The target is a bacterial response regulatory domain-containing protein.

Target sequence: MRVLIVEDSDSIVRMIQALMSARGFEVRSAPSGARGLEEAFAWKPHVILLDINLPGSYDGIQVCEKIRADKDIKDTPVIIISAMNDDEVKRRAHEAGATAYYEKPFSPLALLKEIESLQRRSGQW

Starting nanobody, numbered sequentially rather than by an antibody scheme: QLQLVESGGGLVQAGGSMRLSCAASRNIMFMILGWHRQAPGKQRELVAKIQNTEPTYADSVKGRFTISRDNTKNTVYLQMNSLKVEDTAVYYCAARRPGTGEEYWGQGTQVTVSS

Co-folded model of the target and the binder:
């Protein structure tokens, strides 16, 4: 299972990489929205972990919108991870098509459980 | 925990319309929401679901039923038009977390379509 982390915090990326790699996941990271989109299009991850507050031209909500607009990866699960808990930001994430929203600080084990559950979805409505 | 309460069911003549409502006791914004139905002697079937803003419908109801959500009221709706006798069933509201798959179900509301 391929996991892409779009996040500019090295400590958060390293923590998630260590946890996911211990479970045998392939993990890549991108430090900006533009780099995240390039990697998403080329590598076609099975799940994208996405911070809203990213350096450069695209914030995470815009990245999510662009993923949903692409016919090849539009259905890829996008889990937003953000320090923002404002209702307007959550509404924008929902409208952009985010699969789930995690506030920072988050439980790394709760995130791992969610990603593992996404792998094994069969017979669900 | 999350509780779901359906309302709006009842008796309607074929060709008529009816709107079901489902009130949630907690925030449902990032949940997958759905309407299922169970006719007498049949298995429960998905009628419509909505994830974010994207609805999906059973073939038997496409063009006649519309699912919608109001996240500010924690409510999901099913607008049912051009009703047929075969739409007679108990209709259940359901919500599911897309990650963990945890499901929540209402107690159901009867819809009866008379010819």
């Amino acid at each position: 299972m391929r996991v892409l982390i779009v996040e500019d915090s090295d400590s958060i990326v390293r923590m998630i990489q260590a946890l996911m790699s211990a479970r045998g996941f392939e993990v890549r990271s991108a430090p900006s929205g533009a780099r995240g989109l390039e990697e998403a299009f080329a590598w076609k991850p099975h799940v994208i972990l996405l911070d809203i507050n990213l350096p450069g031209s695209y914030d995470g909500i815009q990245v999510c919108e662009k993923i949903r607009a692409d016919k090849d990866i539009k259905d890829t699960p996008v889990i937003i991870i953000s320090a923002m808990n404002d209702d307007e930001v959550k509404r924008r994430a929902h409208e952009a098509g985010a699969t789930a929203y995690y506030e920072k600080p988050f439980s790394p084990l709760a995130l791992l459980k969610e990603i593992e559950s996404l792998q094994r979805r069969s017979g669900q409505w | 925990q999350l509780q779901l309460v359906e309302s709006g069911g009842g008796l309607v003549q074929a060709g008529g319309s009816m709107r079901l409502s489902c009130a949630a006791s907690r925030n449902i914004m990032f949940m997958i929401l759905g309407w299922h139905r169970q006719a007498p002697g049949k298995q429960r079937e998905l009628v419509a679901k909505i994830q974010n803003t994207e609805p999906t419908y059973a073939d038997s109801v496409k063009g006649r039923f519309t699912i919608s959500r109001d996240n500010t009221k924690n409510t999901v709706y099913l607008q049912m038009n051009s009703l047929k006798v075969e739409d007679t069933a108990v209709y259940y509201c359901a919500a599911r977390r897309p990650g963990t798959g945890e499901e929540y179900w209402g107690q159901g509301t009867q819809v009866t379509v008379s010819s």

All structures and outcomes here are computed predictions, and none has been measured at the bench.

The first trial is N52L, in CDR2, and should the binder carry it, its predicted affinity for the target falls. Binder Asn52 hydrogen-bonds to the backbone of target His94 and Ala98 while resting against His94 and Gly97, where a helix runs out into a loop. Leucine is similar in size but its side chain cannot make those bonds, which probably explains why the variant has no reliable placement. The starting design remains the incumbent.

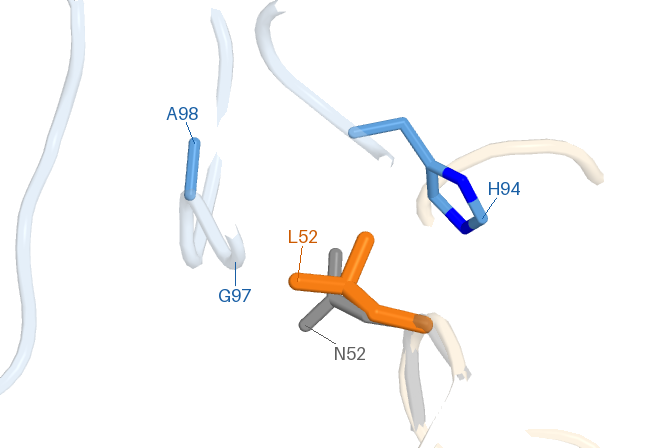
N52L laid onto the earlier design's pose, with the old side chain in gray, the new one in orange and target His94, Gly97 and Ala98 in blue. The close-ups each come from a single predicted structure, whose polar contacts are dashed; the description keeps to bonds found in a majority of the models.

For binding to the target, I32F in CDR1 is predicted to be detrimental. Binder Ile32 lies against Trp125, the target's C-terminal residue, as do binder His36, Leu46, Lys49, Ala94 and Arg96. With phenylalanine the complex cannot be modelled with confidence. A rigid ring may be hard to accommodate where so many side chains already gather around the indole.

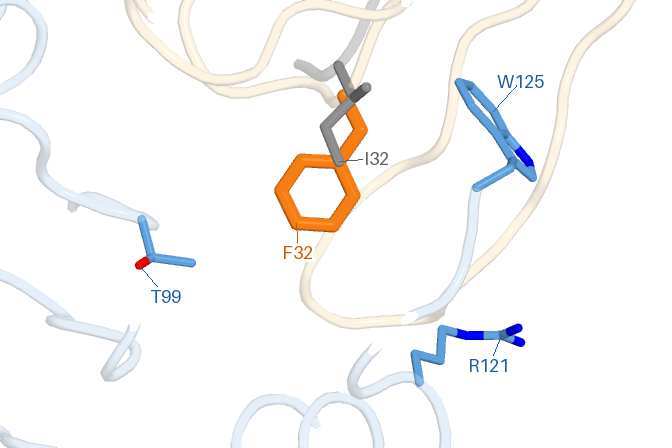
The I32F mutation, shown with target Thr99, Arg121 and Trp125.

Should I32M be adopted instead, the target is expected to be held more weakly. Methionine is hydrophobic and more flexible than phenylalanine, yet it too leaves the binding mode uncertain. The contact with target Trp125 seems to need the compact, branched shape of isoleucine, and Ile32 stays.

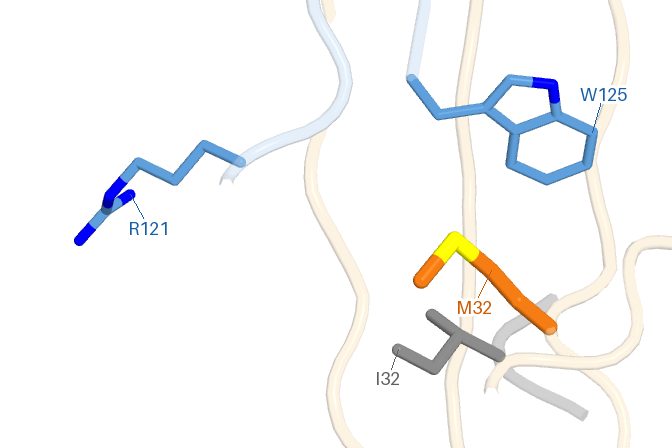
The I32M mutation beside target Arg121 and Trp125.

Should the binder carry E54R, in CDR2, its predicted affinity rises sharply. Binder Glu54 has no consistent partner on the target, and the new arginine sits near target Arg68, a pairing of like charges that would ordinarily be unfavorable. These contacts do not explain the gain. The E54R variant becomes the incumbent.

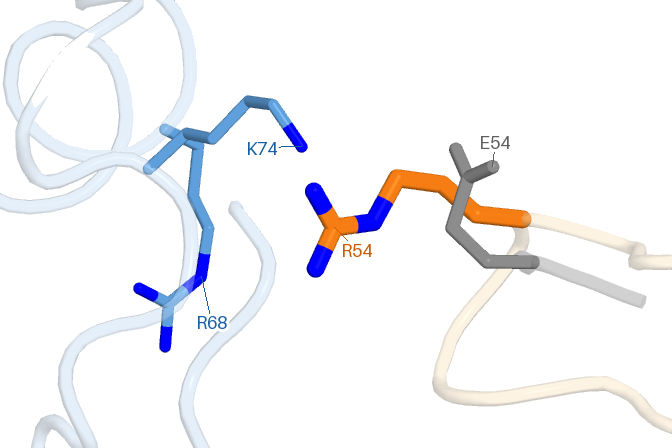
The E54R mutation with target Arg68 and Lys74.

On that background, E103L in CDR3 is computed to be detrimental to binding. Binder Glu103 hydrogen-bonds to target Gln124 and Trp125, whereas leucine only leans against the tryptophan. The nonpolar contact apparently fails to repay the lost hydrogen bonds, so the glutamate is kept.

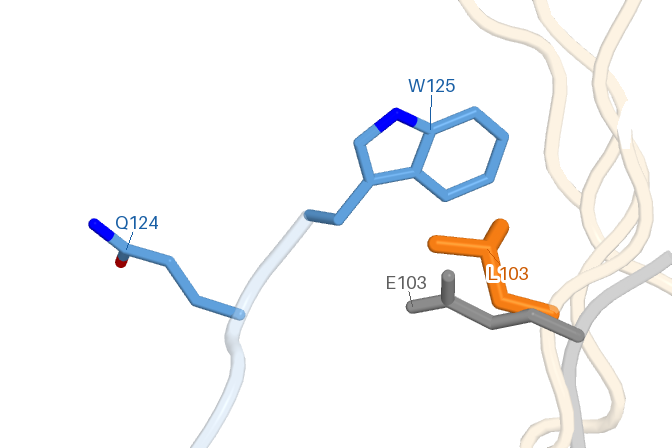
The E103L mutation next to target Gln124 and Trp125.

Should F30W be adopted in CDR1, the target is predicted to be held about as tightly as before. Binder Phe30 spans target Ala93 and His94 on the helix, Ala98 in the loop, and Ala100 and Tyr101 on the following strand. Tryptophan covers the same patch and also reaches target Thr99. There seems to be room for a larger aromatic but little reward for it, and the incumbent keeps Phe30.

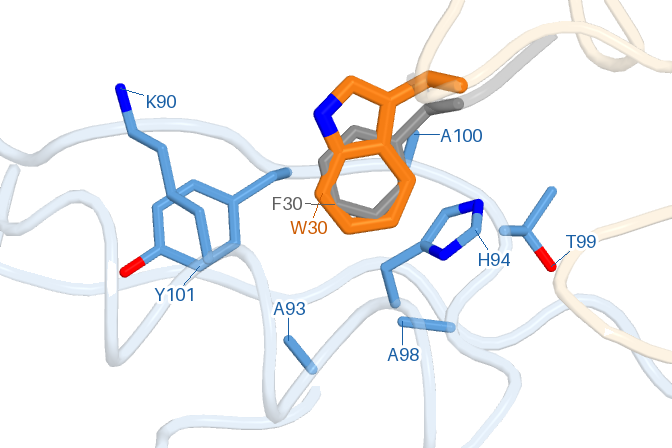
The F30W mutation among target Lys90, Ala93, His94, Ala98, Thr99, Ala100 and Tyr101.

With L33K, also in CDR1, the binder's modelled affinity falls steeply. Binder Leu33 only grazes target Trp125, yet the lysine variant finds no convincing position on the target. So small a contact hardly accounts for the loss. The leucine may instead support the nanobody's own hydrophobic core, where a charge would be costly.

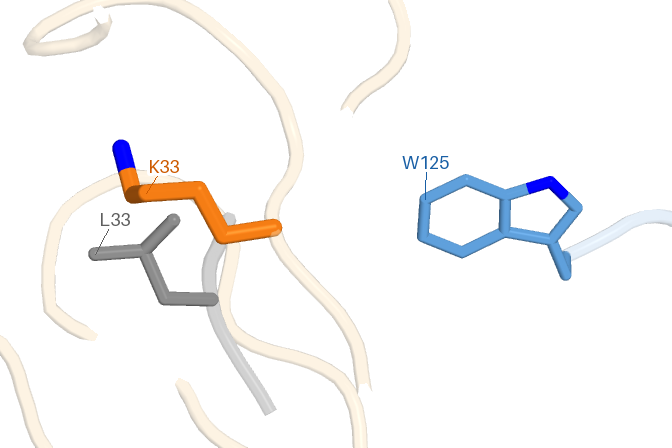
The L33K mutation and target Trp125.

For binding to the target, N52H is predicted to be strongly detrimental. The incumbent's Asn52 still bonds to the backbone of target His94 and Ala98, while the histidine variant gives no trustworthy arrangement. Histidine can form hydrogen bonds, but its ring is bulkier and presents them at different angles. Taken with N52L, this suggests that the site needs the geometry of the small amide as well as its polarity.

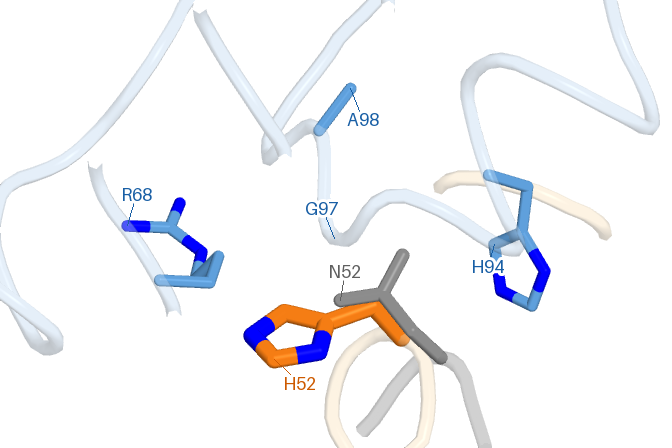
The N52H mutation with target Arg68, His94, Gly97 and Ala98.

Should R96Q be adopted in CDR3, the modelled hold on the target weakens. Binder Arg96 lies along target Gln124 and Trp125 and hydrogen-bonds to the Trp125 backbone, although it also sits near the like charge of target Arg121. Glutamine removes that charge pairing but retains only the packing against Trp125. Elsewhere, binder Thr100 picks up target Ser117, and binder Asn71 loses its hydrogen bond to target His94. The arginine's bond to the end of the target chain is plausibly worth more than any repulsion it brings.

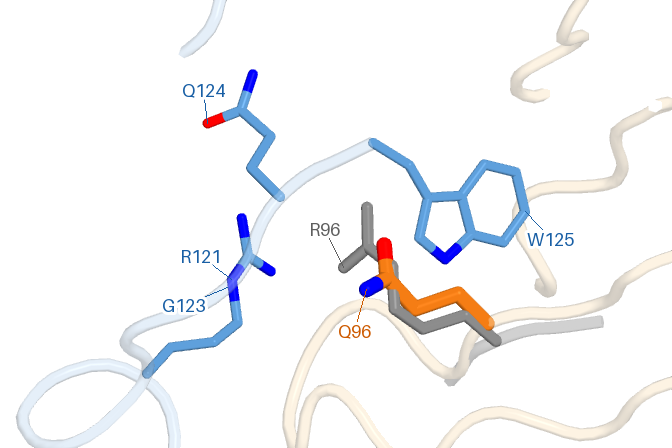
The R96Q mutation alongside target Arg121, Gly123, Gln124 and Trp125.

Should the binder carry P98L, further along CDR3, its predicted affinity rises. Binder Pro98 touches target Thr99 and makes a backbone hydrogen bond to target Arg121. Leucine gives up that bond but keeps Thr99 and extends to target Pro77 and Leu118, a largely nonpolar patch that the longer side chain probably fills better. Binder Arg97 also gains a salt bridge to target Glu114, and binder Thr100 meets target Arg120, perhaps because the loop can resettle without the proline. P98L joins E54R in the incumbent.

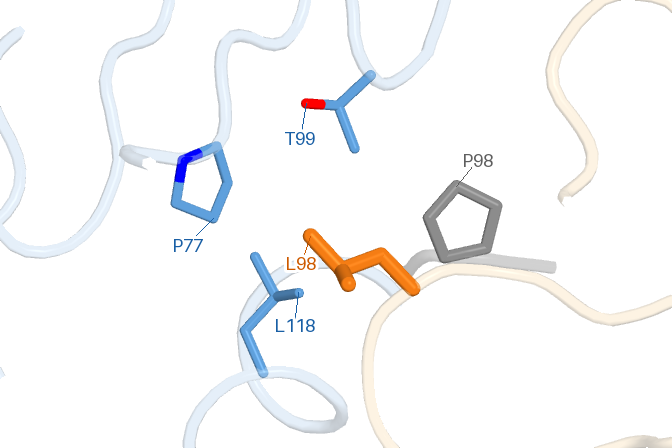
The P98L mutation with target Pro77, Thr99 and Leu118.

In this double mutant, F30H is expected to be highly detrimental to binding. Binder Phe30 covers target Ala93, His94, Ala98, Ala100 and Tyr101, and with histidine the nanobody cannot be placed with any assurance. Since tryptophan is tolerated, the patch appears to want a large hydrophobic ring, and an imidazole may be too small and polar.

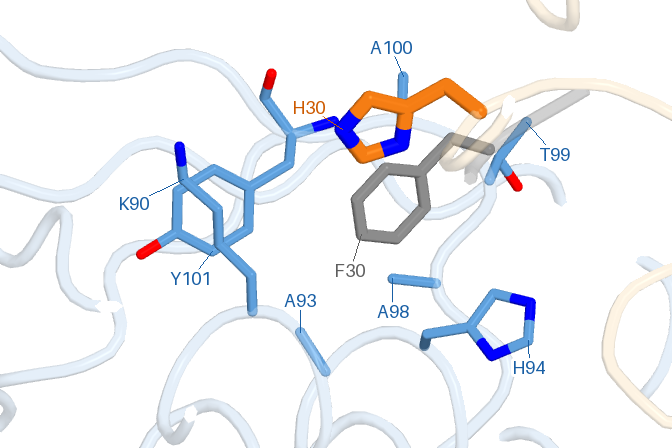
F30H laid onto the earlier design's pose, with target Lys90, Ala93, His94, Ala98, Thr99, Ala100 and Tyr101.

Should R96W be adopted, the target is predicted to be held far more weakly. Like glutamine, the tryptophan still touches target Trp125 but lacks the arginine's hydrogen bond to its backbone. Binder Leu98 also parts from target Pro77, and binder Thr100 from target Arg120, although binder Arg54 gains a salt bridge to target Asp75. Both replacements point to that backbone bond as a likely reason to keep Arg96.

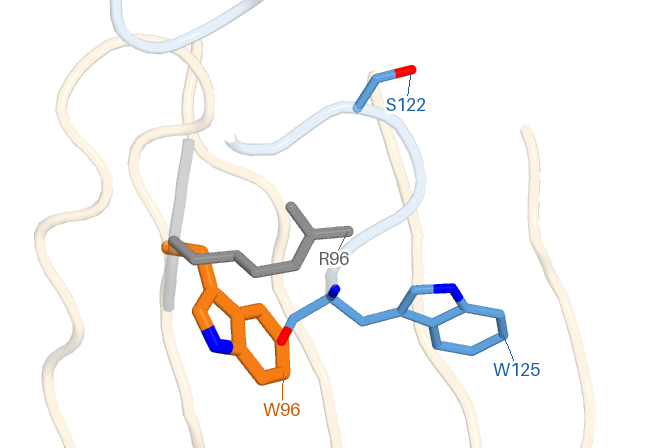
The R96W mutation near target Ser122 and Trp125.

When I32M is tried again, now alongside E54R and P98L, the computed affinity falls a long way. Methionine reaches target Trp125 just as isoleucine does, but the CDR3 contacts change. Binder Arg97 loses its salt bridge to target Glu114, binder Leu98 leaves target Pro77 and Leu118, and binder Arg96 again approaches target Arg121. The shape of binder residue 32 may therefore help set how CDR3 meets the target.

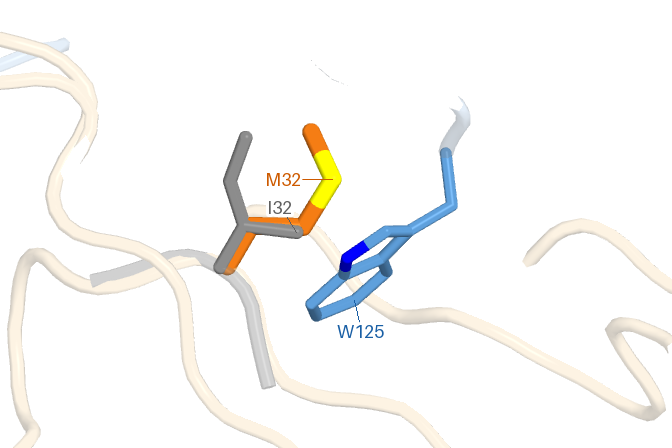
The I32M mutation on the E54R and P98L background, with target Trp125.

For binding to the target, M29H in CDR1 is predicted to be very detrimental. Binder Met29 lies along the target helix over Lys90, Arg91 and His94, and its backbone hydrogen-bonds to His94. The histidine variant has no well-defined binding mode. A short polar ring is presumably a poor substitute for a flexible chain that can follow the aliphatic stems of lysine and arginine.

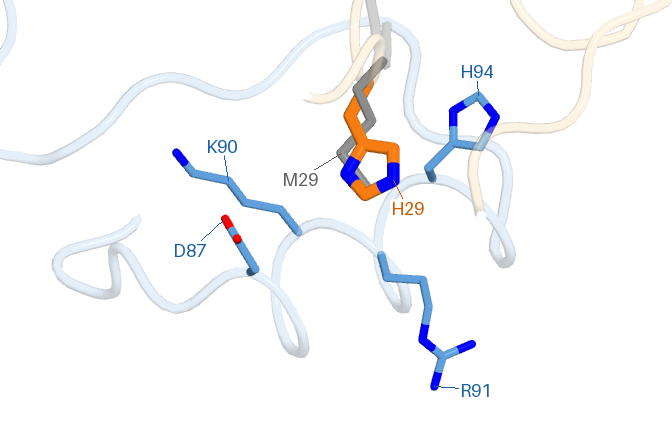
The M29H mutation with target Asp87, Lys90, Arg91 and His94.

Should M29L be adopted, the target is again expected to be held much more weakly. Leucine keeps target Lys90 and His94 but loses Arg91 and the backbone hydrogen bond. In CDR3, binder Arg97, Leu98 and Thr100 let go of target Glu114, Pro77 and Arg120, respectively. New bonds from the backbone of binder Gly99 to target Glu114 and Ser117, and a salt bridge from binder Arg54 to target Asp75, do not make up the difference. Hydrophobicity without methionine's reach seems insufficient.

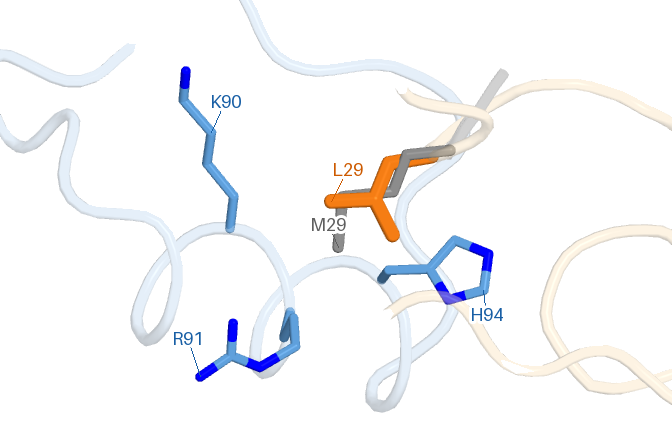
The M29L mutation beside target Lys90, Arg91 and His94.

Should the binder carry G34Y, in CDR1, its predicted affinity drops sharply. Binder Gly34 makes only glancing contact with target Trp125, and with tyrosine no dependable complex emerges. The absence of a side chain may be what leaves room for the target's indole, though this one large replacement cannot show whether a small residue would fit.

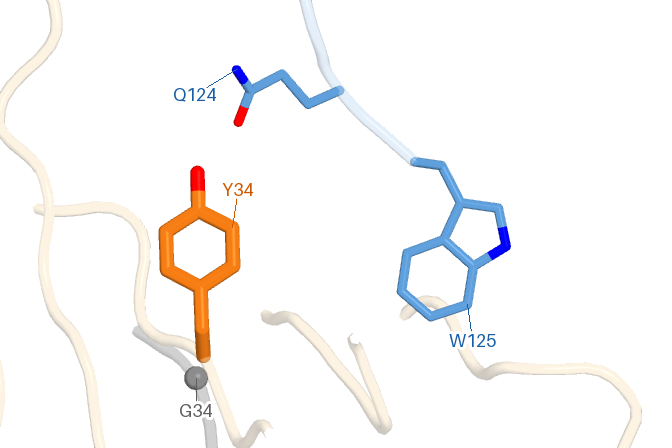
The G34Y mutation with target Gln124 and Trp125.

For binding, M29I is computed to be severely detrimental. Where binder Met29 stretches across target Lys90, Arg91 and His94, the shorter, β-branched isoleucine leaves the nanobody's placement unresolved. Histidine, leucine and isoleucine all lack a long unbranched chain, which is the simplest reading of their shared result. Met29 stays.

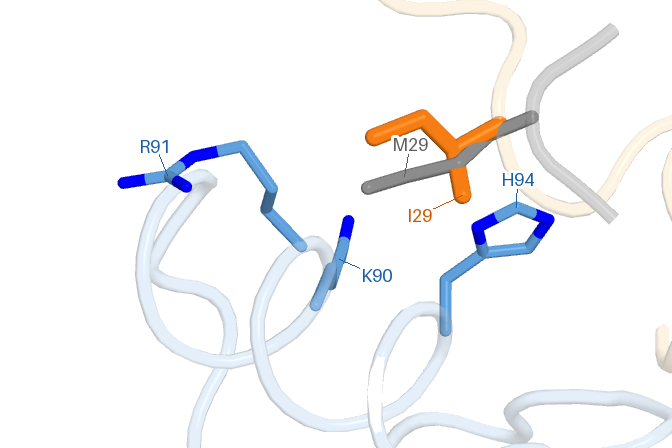
The M29I mutation next to target Lys90, Arg91 and His94.

The best design overall carries E54R and P98L. It is predicted to bind far better than the starting nanobody, although its modelled interface is only moderately certain.

Final sequence: QLQLVESGGGLVQAGGSMRLSCAASRNIMFMILGWHRQAPGKQRELVAKIQNTRPTYADSVKGRFTISRDNTKNTVYLQMNSLKVEDTAVYYCAARRLGTGEEYWGQGTQVTVSS

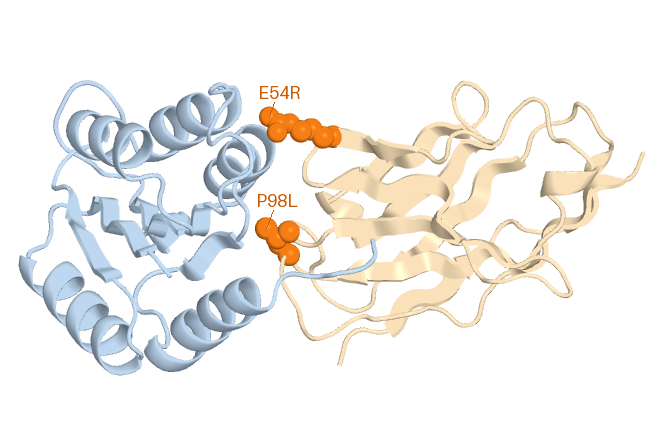
The whole final complex, with the target in pale blue, the binder in pale orange and the E54R and P98L side chains as orange spheres.

The predictions favor a binder that surrounds target Trp125, using Ile32, His36, Leu46, Lys49 and Ala94 for packing and Arg96 and Glu103 for hydrogen bonds. Around target His94, they favor a long, flexible methionine at binder position 29, a large hydrophobic aromatic at 30 and a small amide at 52, with framework Arg69 and Asn71 in support. In CDR3 they prefer leucine to proline at 98, facing target Pro77, Thr99 and Leu118, while binder Arg97 pairs with target Glu114. Arginine is strongly preferred to glutamate at binder position 54, for reasons the contacts leave open.

The changes they disfavor in the binder are a ring or branched chain at 29, a small polar ring at 30, phenylalanine or methionine at 32, lysine at 33, a bulky residue at 34, and replacements that put the hydrogen bonds of 52, 96 or 103 at risk. Even conservative hydrophobic swaps deserve caution, because in these models a small change in CDR1 can cost contacts in CDR3.